# Fitting a nanobody to a RidA surface

A surface that mixes oily side chains with both kinds of charge is awkward to bind: a partner must cover the hydrophobic parts without stranding polar groups. This site, on a RidA family protein from an unclassified Chloroflexota bacterium, posed that problem across its helices and adjoining loops.

Target sequence: MERTVVSPAGAPPLAHFSPGIRYGSFLFVAGQTAHEATTFEAQTRAVLDKLGTILRAGGSDYAHVLRCGVYLADIRNFQRMNEIHAVYFRDQPPARTTIECKLARADVLVEIDCVAAVP

Starting nanobody: QVQLVESGGGLVQPGGSLRLSCAASGFTFSDYFMGWYRQAPGKQRELVARFPPNGYINYADSVKGRFTISGDNAKNTVYLQMNSLKPEDTAVYYCNAIGVPTDPDEEIKDYWGQGTQVTVSS

In silico complex, binder last:
């Protein structure tokens, strides 16, 4: 099997990591952030939308996501993240790890990555 | 008031087609996940198709290639075109709308229609 790079259409190339990597029936999606949005809710929505774009580019979708990593700047947002995350993954929720941590930018409130099956 | 009104259900022979409609009122659906779910007697409600705001459509594996979800923003209406119908497609079909908040004061609102019966029988 050969690994392939997956990038969303029209996205600028990333120099230091791939947006996604497909290997066999698996797609590994890099952590997404959305510091351009101002509220936790808006960042979480934008992050999950960006995941969807990469999933589609890799031949997958939200229903085939197997695992998410969720990284919160403030753990007090855990329940709010749950509510928004559940809208995207309502019918087939993935395995998930959620932690509080400092993120690579001070204005990043949430980062989410995932691993998906490619049907 | 928010309302979802389904129509277009009925009795059809195997291999036939139906088109379901869901007219939304009381909100603009472009910011909502719009979708179709179905529930057969004695079974849990299951996803058929979802039409998210970002345009990426998700279909249940059992209906891929046979069913198509679409939307008409001007009519605030979502459609489900069902082709090559099978007896196992027999169910009540429900329209669903759920929004994703962008502000701390917003609640997640999960709206359901009343359902429309689809029966596939010879």
């Amino acid at each position: 099997m050969e690994r392939t790079v997956v990038s969303p259409a029209g996205a600028p190339p990333l120099a230091h990591f791939s947006p996604g990597i497909r290997y066999g029936s698996f797609l590994f999606v890099a952590g997404q952030t959305a510091h351009e949005a101002t509220t936790f809710e808006a960042q979480t929505r934008a992050v999950l939308d960006k995941l969807g774009t990469i999933l589609r580019a890799g031949g997958s979708d939200y229903a085939h996501v197997l695992r998410c990593g969720v990284y919160l700047a403030d753990i007090r947002n855990f329940q709010r993240m749950n509510e928004i995350h559940a809208v995207y993954f309502r019918d087939q929720p993935p395995a998930r790890t959620t932690i509080e941590c400092k993120l690579a930018r001070a204005d990043v409130l949430v980062e989410i990555d995932c691993v998906a099956a490619v049907p | 008031q928010v309302q979802l009104v389904e129509s277009g259900g009925g009795l059809v022979q195997p291999g036939g087609s139906l088109r379901l409609s869901c007219a939304a009122s009381g909100f603009t659906f472009s910011d909502y996940f719009m979708g179709w779910y179905r529930q057969a007697p004695g079974k849990q409600r299951e996803l058929v198709a979802r039409f998210p705001p970002n345009g990426y459509i998700n279909y249940a594996d059992s209906v891929k290639g046979r069913f198509t979800i679409s939307g008409d923003n001007a009519k605030n209406t979502v459609y489900l075109q069902m082709n090559s119908l099978k007896p196992e497609d027999t169910a009540v079909y429900y329209c669903n709308a759920i929004g994703v908040p962008t502000d701390p004061d917003e609640e997640i609102k999960d709206y359901w229609g009343q359902g429309t019966q689809v029966t596939v029988s010879s």

Numbering runs sequentially along each chain, not by an antibody scheme. All structures and binding outcomes were computed, not measured. Each trial altered the incumbent, the best design so far, and was compared with it.

## 1. Position 33

The first substitution was F to M at position 33, in CDR1, where the ring had rested against the target's V87 and Y88. Predicted binding went down. Methionine reached the same residues, but a flexible chain may have covered them less well than a flat ring.

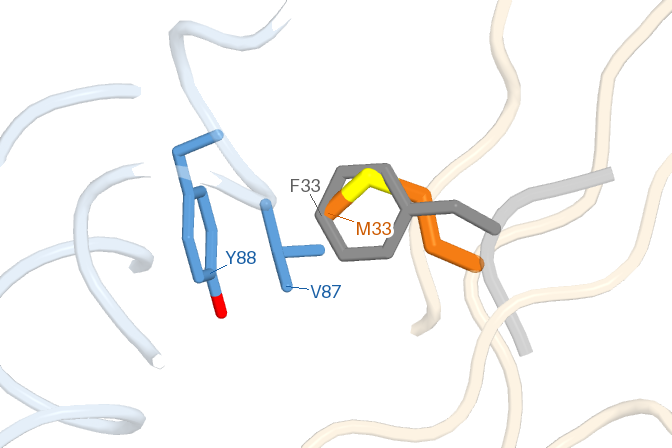
F to M at position 33 beside V87 and Y88, with the old side chain gray, the new one orange and target residues blue. Only one of the repeated predictions is pictured each time, with dashes for its possible hydrogen bonds; some don't hold up in repeat predictions, and the text doesn't count them.

## 2. Position 108

Next came I to L at position 108, a CDR3 residue lying against the target's E83 and V87. This probably impaired binding severely. No reliable pose emerged, leaving no contacts to explain so large a response to so modest a change.

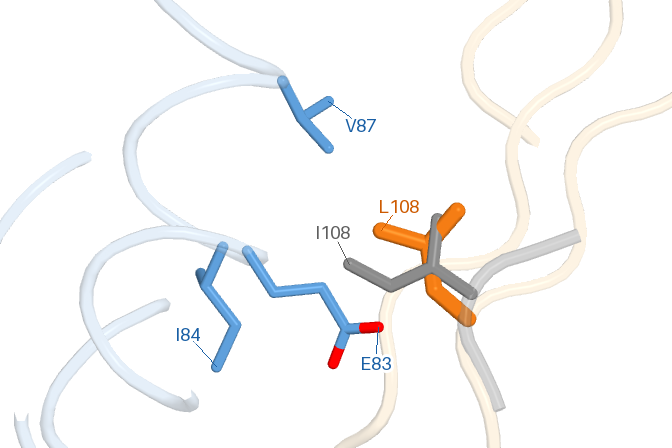
I to L at position 108, with target E83, I84 and V87.

## 3. Position 52

P to Y at position 52 replaced a CDR2 proline that had no steady hold on the target. Predicted affinity improved, and this design became the incumbent. Tyrosine nestled against the target's Y62 and Y88 and hydrogen-bonded to the Y88 backbone. It apparently filled unused space with both an aromatic surface and a polar anchor.

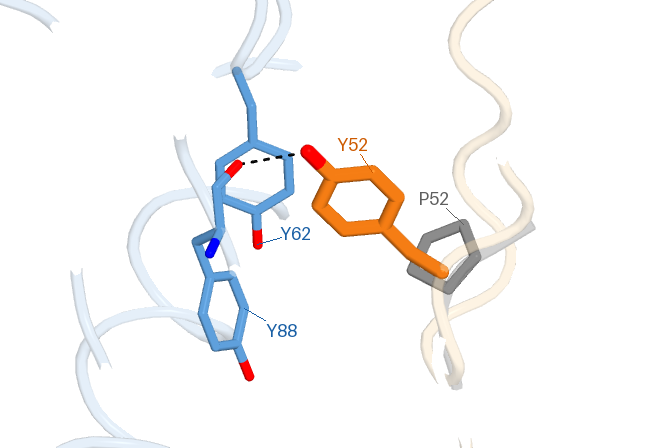
P to Y at position 52, with target Y62 and Y88.

## 4. Positions 55 and 108

This trial combined G to D at position 55, in CDR2, with I to D at position 108. The glycine had made no stable contact, while the isoleucine touched the target's E83. With both, the modelled binder held on far less tightly. D55 only grazed the target's R56, D108 sat near the like-charged E83, and the binder's Y52 lost its bond to the Y88 backbone. Repulsion was a plausible cause, though neither substitution was tested alone.

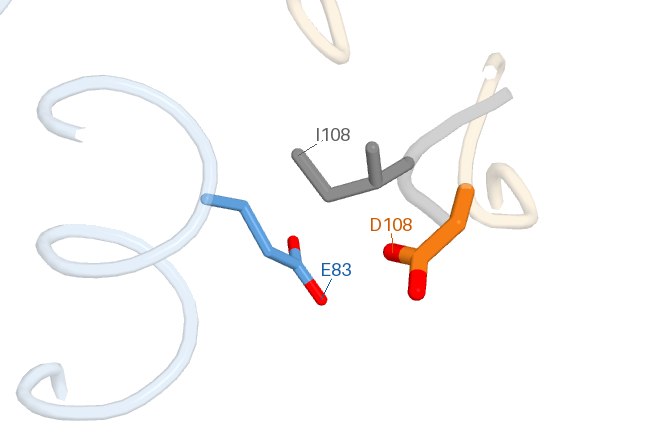
I to D at position 108 near target E83, with the old binder laid onto the new pose.

## 5. Positions 50 and 108

R to L at position 50, in CDR2, accompanied I to L at position 108. The arginine had hydrogen-bonded to the target's V87 backbone and pressed against V87 and the like-charged R90; the isoleucine touched E83. The pair favored binding in the prediction, and both were carried forward. L50 made no lasting contact, L108 stayed against E83, and the binder's framework Y37 gained a hydrogen bond to R90. Removing a positive charge beside R90 may have outweighed the lost contacts.

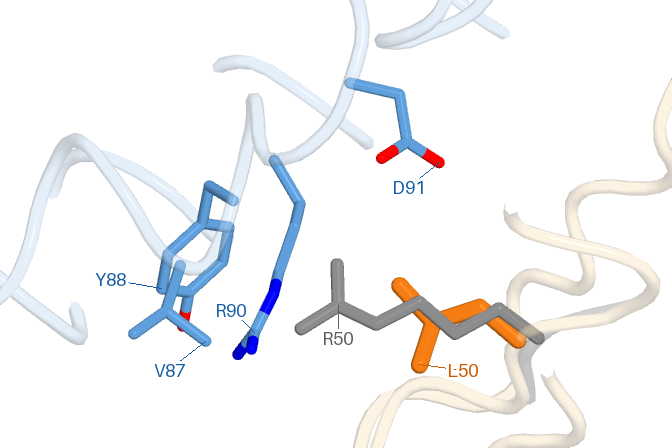
R to L at position 50, with target V87, Y88, R90 and D91.

## 6. Position 108

L to I at position 108 restored the original residue where leucine had been touching the target's E83. Predicted binding stayed about level, so the incumbent kept L108. Isoleucine met E83 too. This pointed to position 50 as the source of the previous gain, and suggested that leucine's poor showing in trial 2 depended on that earlier background.

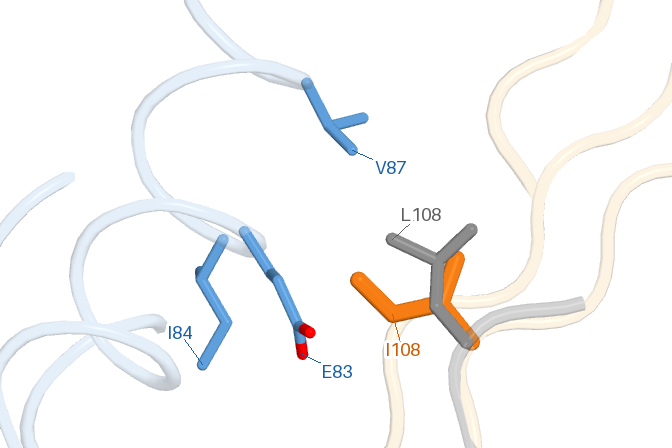
L to I at position 108, with target E83, I84 and V87.

## 7. Position 54

N to G at position 54 removed a CDR2 amide that had hydrogen-bonded to the target's D49 and Y62. This probably weakened binding greatly. Glycine made no steady contact, and the binder's D31 and V100 lost their contacts with the target's R45. The amide seemed to help seat the wider interface.

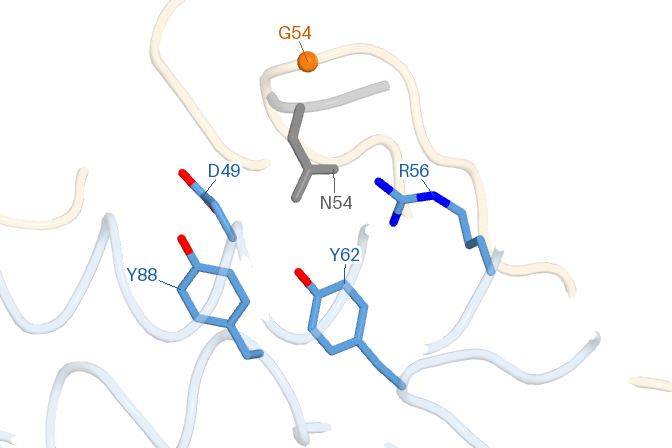
N to G at position 54, with target D49, R56, Y62 and Y88.

## 8. Position 102

T to R at position 102 changed a CDR3 residue that lay against the target's R45 and bonded to T39 through its backbone. Computed affinity rose, making this the new incumbent. Arginine kept both interactions while bringing a like charge close to R45. Arginines can stack despite their charge, but the contacts did not explain the gain.

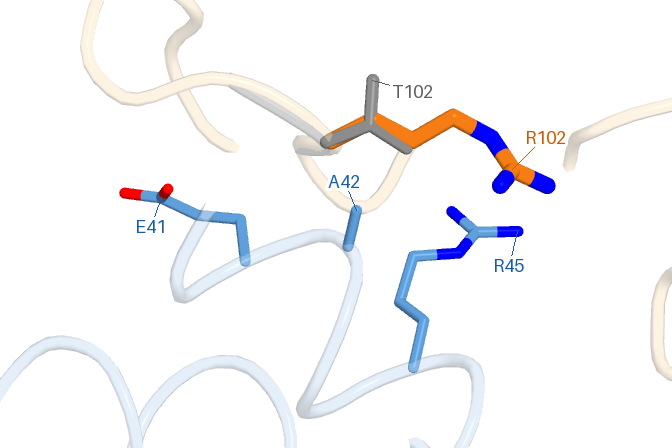
T to R at position 102, with target E41, A42 and R45.

## 9. Position 33

F to L at position 33 replaced the ring spanning the target's V87 and Y88. The binder was predicted to bind much less tightly. Leucine touched only V87, and the salt bridge from the binder's D31 to the target's R45 disappeared. Hydrophobicity was apparently insufficient without the ring's reach and shape.

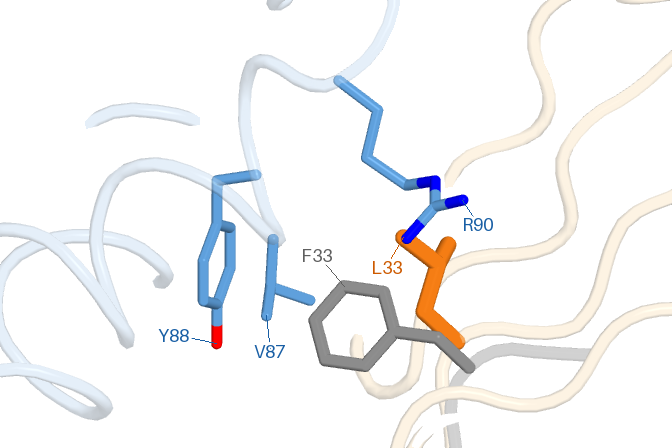
F to L at position 33, with target V87, Y88 and R90.

## 10. Position 102

R to N at position 102 shortened the side chain lying along the target's R45, at a residue whose backbone bonded to T39. The change strongly disfavored modelled binding. Asparagine hydrogen-bonded to R45 but gave up the packing and the T39 bond, and the binder's D31 lost its salt bridge. Threonine and arginine had both preserved the packing and backbone bond, which seemed to matter more than relieving the like charge.

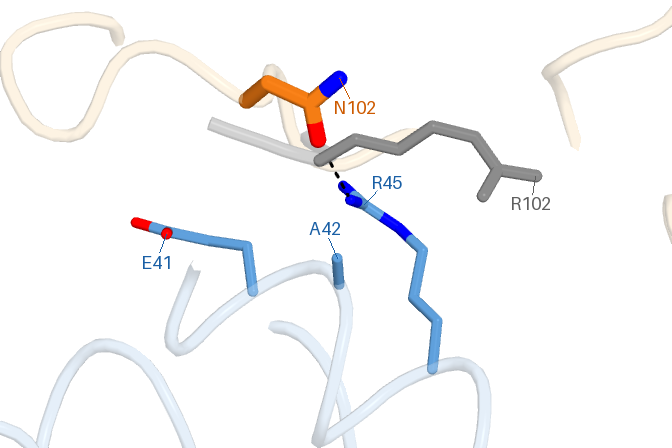
R to N at position 102, with target E41, A42 and R45.

## 11. Position 52

Y to L at position 52 replaced the tyrosine that touched the target's Y62 and Y88 and bonded to the Y88 backbone. Predicted binding fell sharply. Leucine retained only Y62, and the binder's N54 lost its bond to D49. A shorter chain without a hydroxyl apparently could not bridge the two target tyrosines.

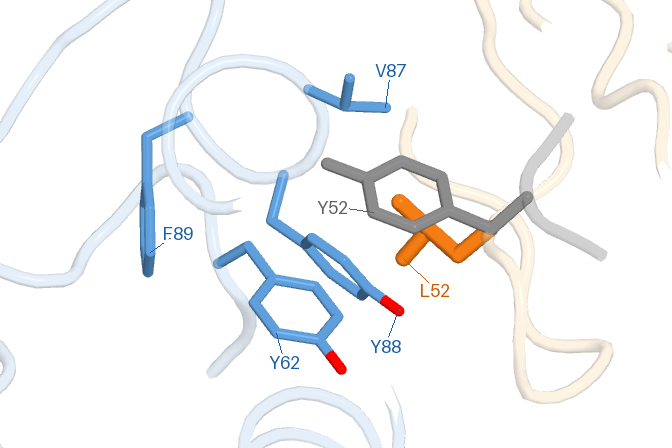
Y to L at position 52, with target Y62, V87, Y88 and F89.

## 12. Positions 56 and 98

Y to H at position 56, in CDR2, was paired with I to Y at position 98, in CDR3. The tyrosine had contacted the target's D61 and Y62, hydrogen-bonding to D61, while the isoleucine leaned on V87 and R90. Together they probably damaged binding badly. The complex had no dependable pose. Lost reach at 56 or crowding at 98 could have contributed, but their effects were not separated.

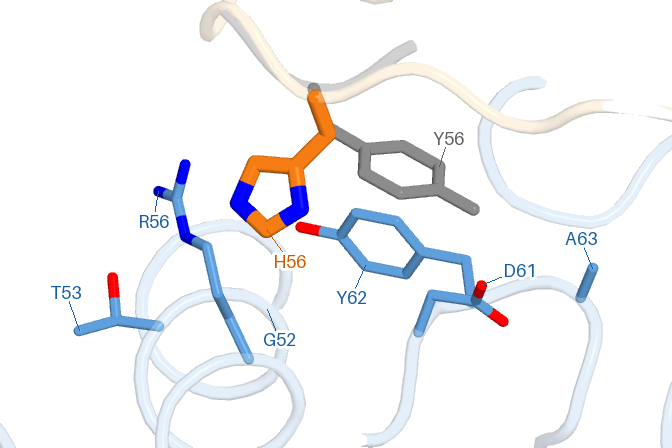
Y to H at position 56, with target residues including R56, D61 and Y62.

## 13. Positions 33 and 53

F to V at position 33 came with P to Y at position 53, in CDR2. The phenylalanine had covered the target's V87 and Y88, whereas the proline only brushed R45. Predicted affinity was greatly diminished. Y53 packed against and hydrogen-bonded to R45, D49 and Y88, but V33 reached only V87. Losing Y88 there echoed trial 9, although the new tyrosine could have shared the blame.

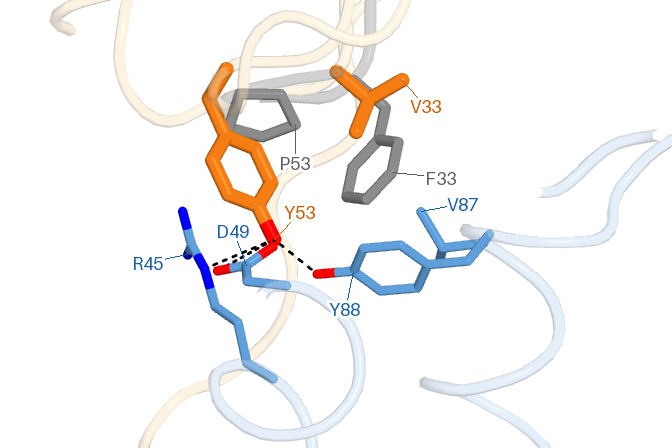
P to Y at position 53 and F to V at position 33, with target R45, D49, V87 and Y88.

## 14. Position 52

Y to V at position 52 put a small, branched residue in place of the ring between the target's Y62 and Y88. The binder was expected to bind far more weakly. No trustworthy pose was found. Like leucine and proline, valine presumably lacked the reach and hydroxyl this spot favored.

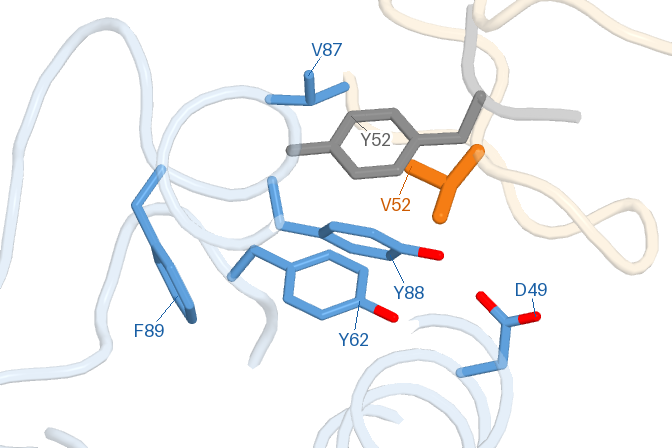
Y to V at position 52, with target residues including Y62 and Y88.

## 15. Positions 54 and 104

N to D at position 54 was combined with P to V at position 104, in CDR3. The asparagine had bonded to the target's D49 and Y62; the proline touched T39 and E41, with a backbone bond to R80. The pair disfavored predicted binding. D54 gained a salt bridge to the target's R56 but lost the amide's bonds and sat near the negative D49. V104 made backbone bonds to E41 and R80 but lost the proline's packing. Either trade could have been costly.

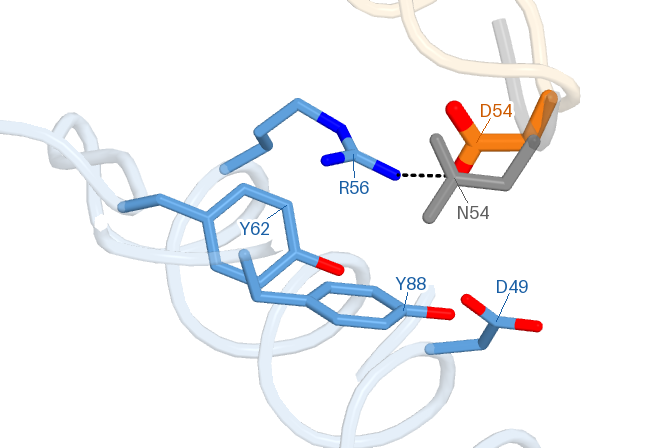
N to D at position 54, with target D49, R56, Y62 and Y88.

## 16. Position 33

F to H at position 33 placed a smaller, polar ring where phenylalanine had met the target's V87 and Y88. Predicted binding dropped steeply. The model gave no convincing pose, suggesting that aromaticity could not stand in for a broad hydrophobic face.

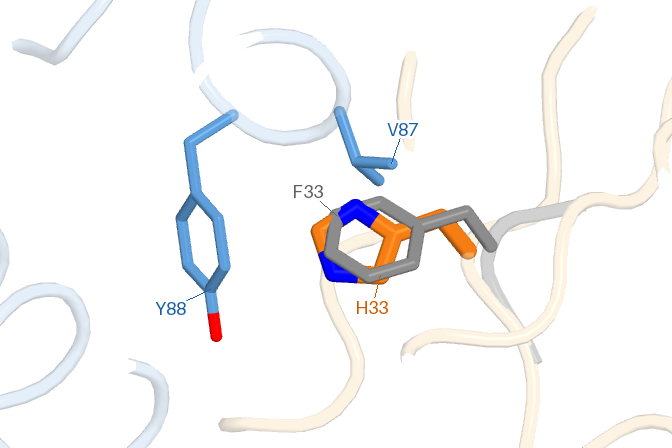
F to H at position 33, with target V87 and Y88.

## What this target wants

The best design came from trial 8 and carried L50, Y52, R102 and L108. It had a confidently modelled interface and was predicted to bind far better than the starting nanobody.

Final sequence: QVQLVESGGGLVQPGGSLRLSCAASGFTFSDYFMGWYRQAPGKQRELVALFYPNGYINYADSVKGRFTISGDNAKNTVYLQMNSLKPEDTAVYYCNAIGVPRDPDEELKDYWGQGTQVTVSS

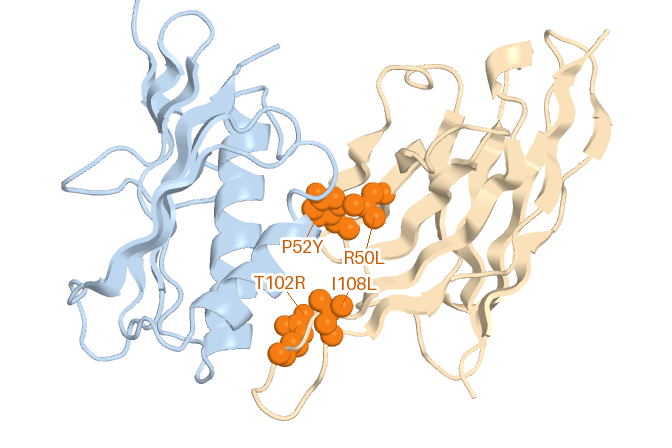
The final complex, with the target pale blue, the binder pale orange and side chains that differ from the start as orange spheres.

The predictions favored phenylalanine at binder position 33 over the target's V87 and Y88, tyrosine at 52 between Y62 and Y88, and a neutral amide at 54 bonding to D49 and Y62. Leucine was preferred to arginine at 50, near R90. Position 102 did best with arginine, packed along R45 with its backbone bonded to T39. Once Y52 and L50 were present, leucine or isoleucine served at 108. The binder's Y56, I98 and CDR3 backbone bonds to R80 also supported the modelled interface, though their individual worth was not established.

The predictions argued against shrinking the rings at 33 and 52, stripping the side chain from 54, or placing asparagine at 102. More tentatively, since the evidence came from paired substitutions, they discouraged acidic residues facing the target's D49 or E83.